# Side-chain changes in a minibinder against a Paracoccus protein

This site on a twin-arginine translocation signal domain-containing protein from Paracoccus poses a mixed chemical problem. Tryptophan and histidine rings lie among aspartates and polar loops, so a binder must cover aromatic surface while compensating polar groups for the water it displaces. All structures and binding effects described here were computed with a predictive model, not measured.

Target sequence: MKRRDLMRLAPAALVAGAAPPAGAVGVEETPVMKLFREWQPLHQFVCTSASAGMPDEEWNPLHDRVWDIADRIFATPAQTAQDFIAKVICHTVWGEHGLPDEGQNPSLWAEARALIGGAA

Starting 63-residue minibinder: MLPKNEAKSLISFYVRQIKRSNPKYKNLSDEEFEELVEAIYDDAKEFELDEEDVKRIVKSYFR

Each variant was made from, and compared with, the best design so far, called the baseline. All changes were in the binder.

## 1. P3S, N5W and E6Q

Loop residue P3 grazed target A52. In helix 1, N5 hydrogen-bonded to target T48 and S51, while E6 met target T48 and S49. Carrying these changes, the modelled complex appeared far less stable than the baseline. No reliable pose emerged, though tryptophan may have been too bulky for the asparagine's polar niche.

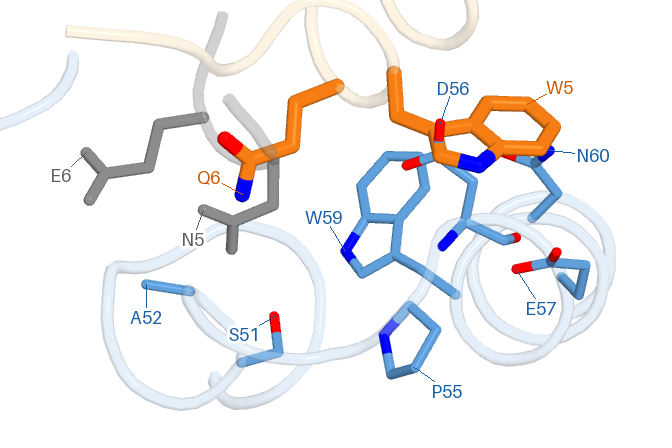
N5W and E6Q are overlaid on the earlier pose near target S51 and W59, with old side chains gray, new ones orange and target residues blue. Only one of the repeated predictions is pictured each time, with dashes for its possible hydrogen bonds; only those that persist from model to model count as bonds in the text.

## 2. R20W, E46Y and D53R

R20 in helix 1 hydrogen-bonded to target H91, E46 in helix 2 had no lasting contact, and D53 in helix 3 lay near the like-charged target D56. With these changes, the binder was predicted to bind far less tightly. It could not be placed confidently, so any benefit of reversing the charge at position 53 remained unknown.

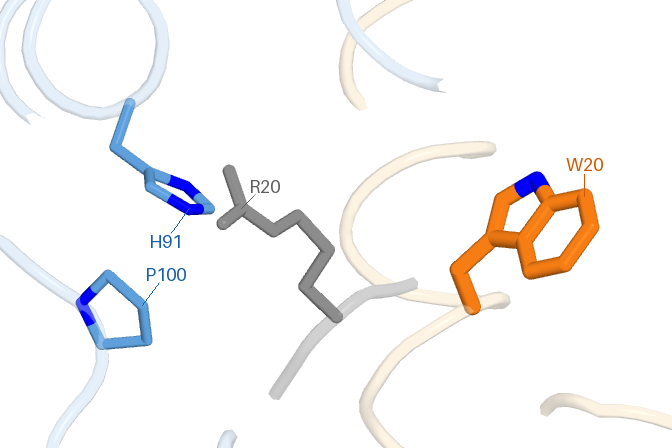
R20W is overlaid on the earlier pose beside target H91 and P100.

## 3. F13R

F13 in helix 1 rested against target W67, V93 and H97. Introducing F13R was predicted to raise binding greatly, and this variant became the baseline. In a shifted pose, R13 still met target W67 and H97 and added a hydrogen bond to the target's H91 backbone. Arginine probably suited the site because its long chain could cover rings while its tip reached a polar partner.

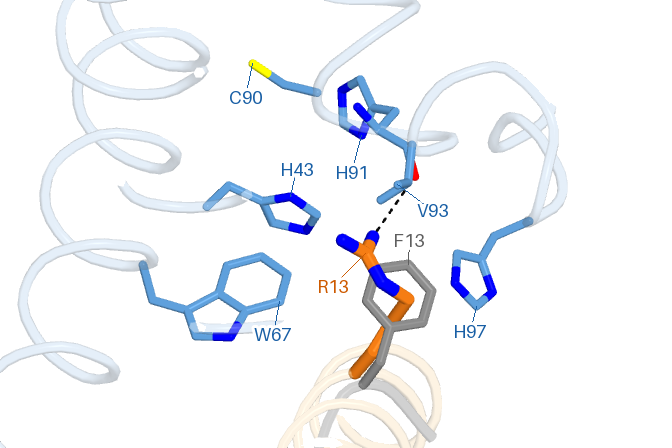
F13R is shown among target W67, H91, V93 and H97.

## 4. R13T, R56H and Y61I

R13 engaged target W67, H91 and H97, while in helix 3, R56 touched target N60 and Y61 grazed target W67. For this combination, predicted binding got much worse. H56 preserved its contact, but I61 had none that persisted and T13 retained only target H97. Threonine was plausibly too short, although its effect was not isolated.

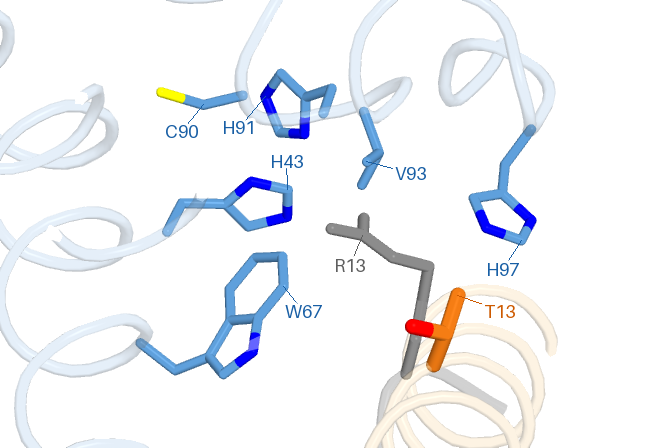
R13T is shown with target W67, H91 and H97.

## 5. K8T, S12A and R16L

Along helix 1, K8 formed a salt bridge with target D56, lay against target W59 and hydrogen-bonded to target N60. S12 skimmed target H63 and W67, and R16 met target W67 and paired with target D71. Introducing these changes sharply lowered computed affinity. No dependable pose was found; losing the positive partners of both aspartates was a likely cause.

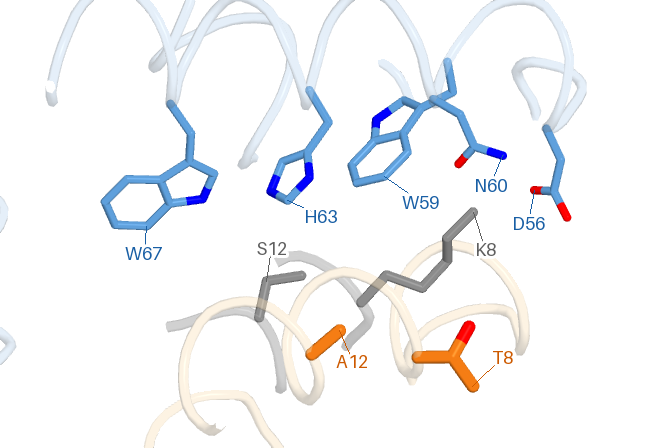
K8T and S12A are overlaid on the earlier pose near target D56, W59, N60 and W67.

## 6. K4R, S21K and Y61H

In helix 1, K4 formed a salt bridge with target D56 and S21 brushed target Q104. Y61 only grazed target W67. Carrying these changes, the modelled complex appeared more stable, and it became the baseline. R4 kept the bridge, K21 remained peripheral, and H61 settled against target W67. Binder R56 also gained a salt bridge to target D64, and binder R13 a hydrogen bond to the target's C90 backbone. These additions may explain the gain, but no single change could be credited.

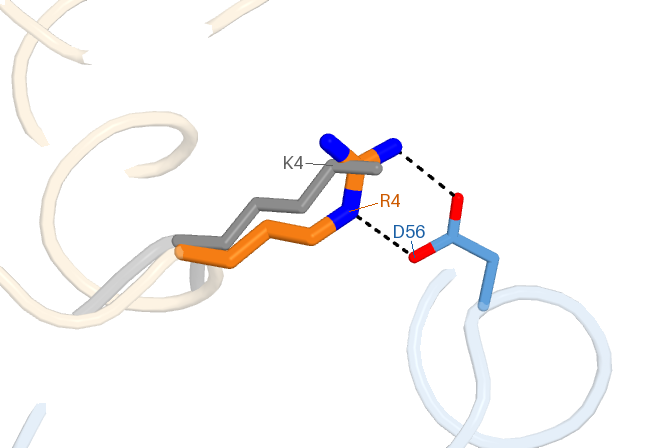
K4R is shown beside target D56.

## 7. R13F, K21S and H61Y

R13 now lay against target W67, V93 and H97 and bonded to the target backbone at C90 and H91. K21 brushed target Q104, and H61 rested on target W67. With these reversions, the binder was predicted to bind far less tightly. F13 covered the same residues without the hydrogen bonds, while S21 and Y61 made little or no contact. This agreed with variant 3 in suggesting that position 13 benefited from a polar tip.

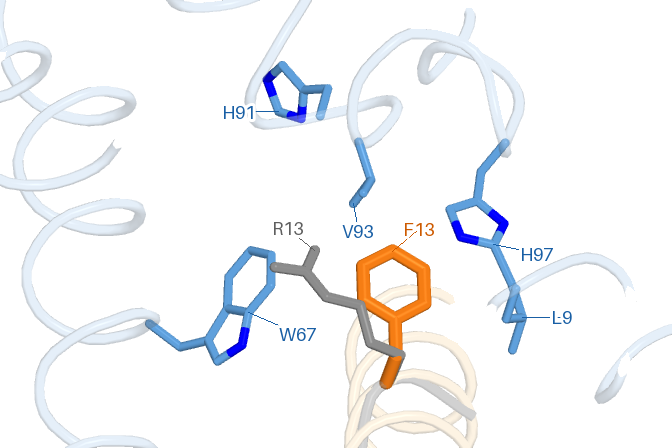
R13F is shown near target W67, V93 and H97, with the old binder overlaid on the new pose.

## 8. P3S, R4K and D53E

P3 rested on target A52, R4 paired with target D56, and D53 lay near that same aspartate. Introducing these changes was predicted to lower binding. Each new residue kept its predecessor's partner, but binder N5 exchanged its hydrogen bonds for others to the target backbone at S51 and M54. Losing the rigid proline may have loosened the start of the helix, though the other changes could also have contributed.

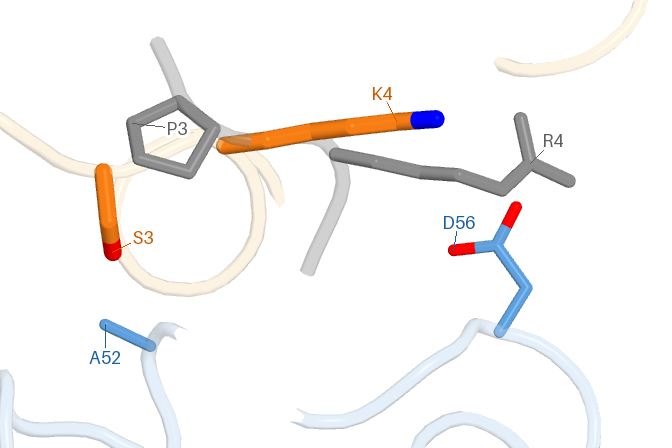
R4K and P3S are shown with target A52 and D56.

## 9. L10S

L10 in helix 1 made only glancing contact with target H97. When it came to L10S, predicted binding got much worse. S10 touched the target just as lightly, so its own contacts did not explain the loss. Further away, binder P3 left target A52, and binder N5 lost its bonds to target V46 and T48. Leucine, which favors helices more than serine does, may have kept helix 1 in position.

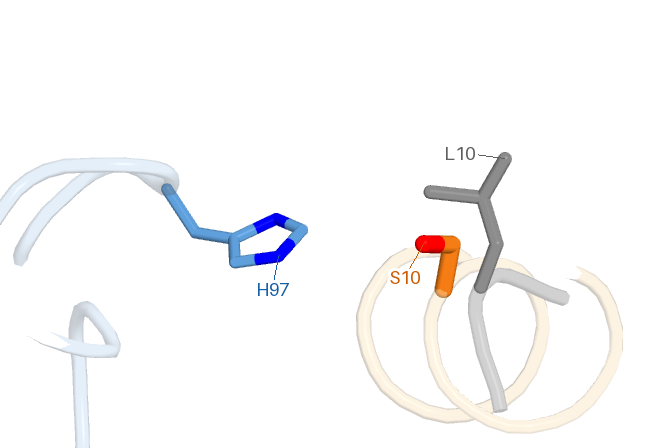
L10S is shown beside target H97.

## 10. N5H, E6H and H61I

N5 hydrogen-bonded to target S51 and the target backbone at V46 and T48. E6 met target T48 and S49, and H61 lay against target W67. Introducing these changes greatly lowered predicted affinity. H5 found hydrogen bonds to target S51, D56 and W59, but H6 merely grazed target C47 and I61 had no stable contact. The new bonds apparently could not offset the interactions given up.

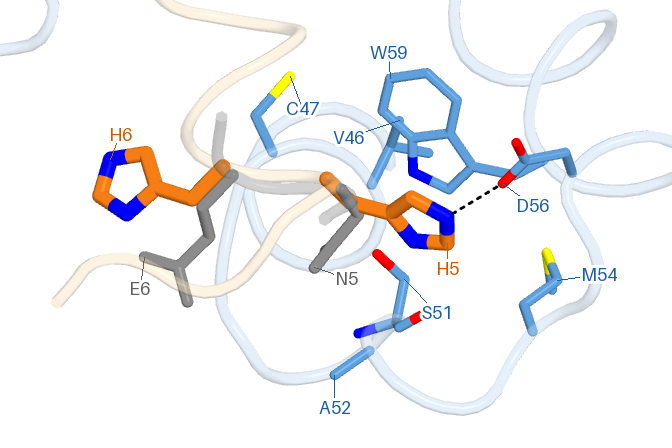
N5H and E6H are shown near target C47, S51, D56 and W59.

## 11. R4F, N5D and H61F

R4 paired with target D56, N5 bonded to target V46, T48 and S51, and H61 met target W67. Carrying these changes, the modelled complex appeared far less stable. Its pose was uncertain, but the chemistry suggested reasons: phenylalanine cannot form a salt bridge, and aspartate lacks the amide that donates hydrogen bonds to backbone carbonyls.

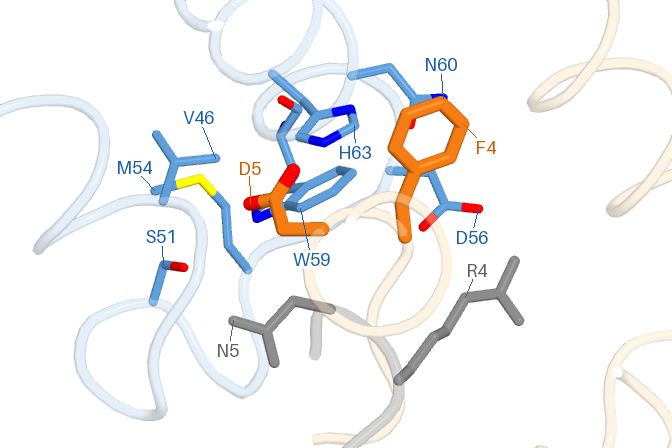
N5D and R4F are overlaid on the earlier pose near target V46, S51 and D56.

## 12. R13Y, Q17E and R20S

In helix 1, R13 combined contact with target W67, V93 and H97 with backbone hydrogen bonds. Q17 skimmed target H97, and R20 engaged target G98, P100 and Q104. With these changes, the binder was predicted to bind more tightly, and it became the baseline. Y13 covered the same surface and hydrogen-bonded to target H43 instead, while E17 and S20 made little or no contact. Binder S12 and K21 settled against target W67 and Q104, respectively. Tyrosine plausibly offered both bulk and a polar tip, although its contribution was not isolated.

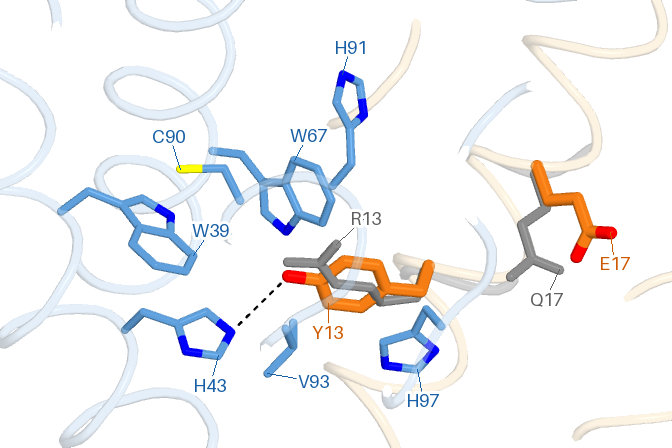
R13Y and Q17E are shown with target H43, W67, V93 and H97.

## 13. P3F, K8E and S12I

P3 touched target A52, K8 engaged target D56, W59 and N60, and S12 lay against target W67. Introducing these changes was predicted to lower binding severely. No trustworthy pose resulted. Glutamate would be expected to repel target D56, and the larger residues may have crowded the interface.

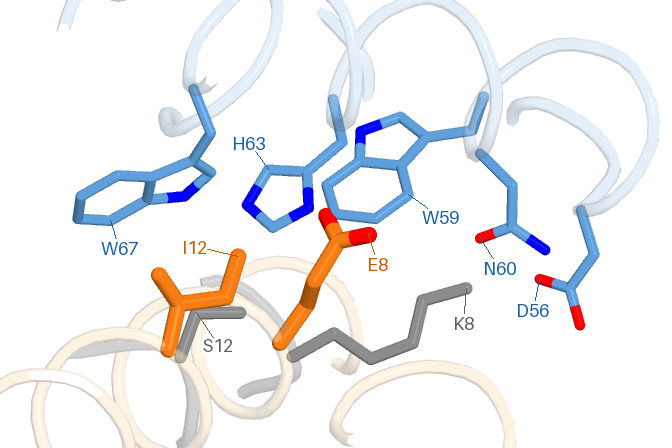
K8E and S12I are overlaid on the earlier pose near target D56, W59 and W67.

## 14. K8W, Y13F and R16K

K8 and R16 formed salt bridges with target D56 and D71, respectively, and Y13 bonded to target H43. For this set, predicted binding got much worse. The binder adopted a different pose, with W8 against target T48, S49 and A52, K16 against target E96, and F13 lacking a steady partner. The original polar contacts had probably helped to align the helix.

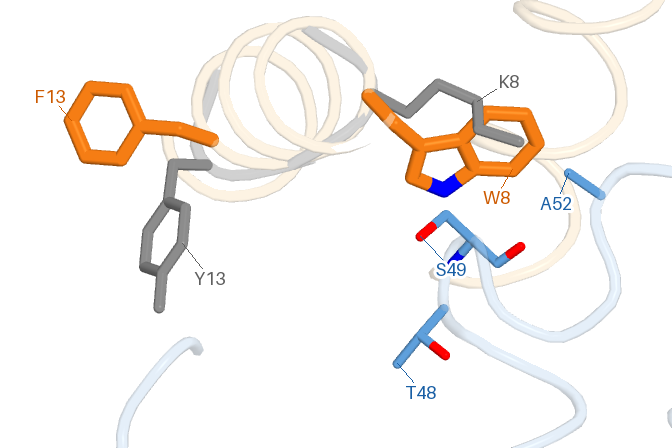
K8W and Y13F are shown with target T48, S49 and A52, with the old binder overlaid on the new pose.

## 15. K8R

K8 linked target D56, W59 and N60. Introducing K8R sharply lowered computed affinity. R8 retained all those interactions, so local contacts did not account for the result. Binder Y13, however, switched its hydrogen bond from target H43 to the target's C90 backbone, suggesting that the larger arginine may have nudged the helix.

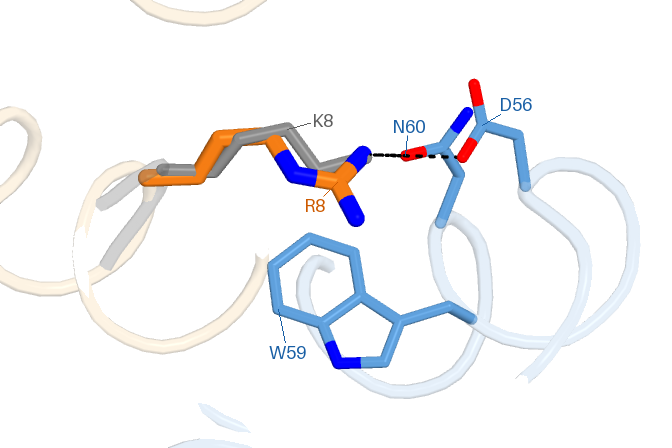
K8R is shown with target D56, W59 and N60.

## 16. R4S, S20H and K21N

R4 paired with target D56, while S20 grazed target Q104 and K21 rested against it. Carrying these changes, the modelled complex appeared far less stable. H20 met target P100 and Q104, and N21 hydrogen-bonded to the latter, but S4 lost the salt bridge and binder K8 lost its bond to target N60. The losses at the start of helix 1 probably outweighed the gains at its end.

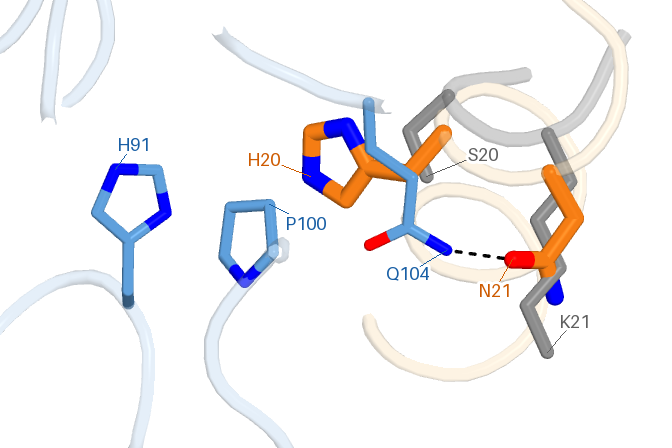
S20H and K21N are shown near target H91, P100 and Q104.

## The final design

Variant 12 was the best overall, with a confidently modelled interface and far better predicted binding than the starting design. It carried K4R, F13Y, Q17E, R20S, S21K and Y61H.

Final sequence: MLPRNEAKSLISYYVREIKSKNPKYKNLSDEEFEELVEAIYDDAKEFELDEEDVKRIVKSHFR

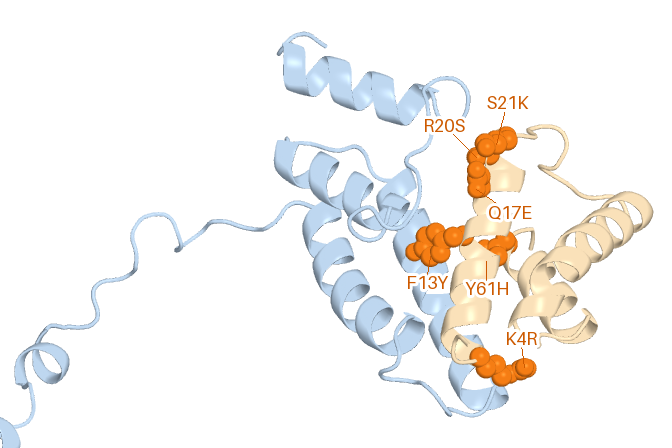
The whole final complex is shown with the target pale blue, the binder pale orange and side chains that differ from the start as orange spheres.

## What the target wants from a binder

The predictions favored an interface carried mainly by helix 1. At binder position 13, they preferred a large side chain with a hydrogen-bonding tip, tyrosine or arginine, against target W67, V93 and H97. They also favored positive residues facing the target's aspartates: binder R4 and K8 at target D56, and binder R16 at target D71. Binder N5 and E6 supplied hydrogen bonds around the target's T48–S51 loop, while from helix 3, R56 paired with target D64 and H61 met target W67.

Single changes supported keeping lysine rather than arginine at position 8 and leucine rather than serine at position 10, and avoiding phenylalanine at position 13. Less directly, combined changes argued against shortening residue 13, replacing N5, putting isoleucine at position 61, or removing or reversing the positive charges facing target D56 and D71.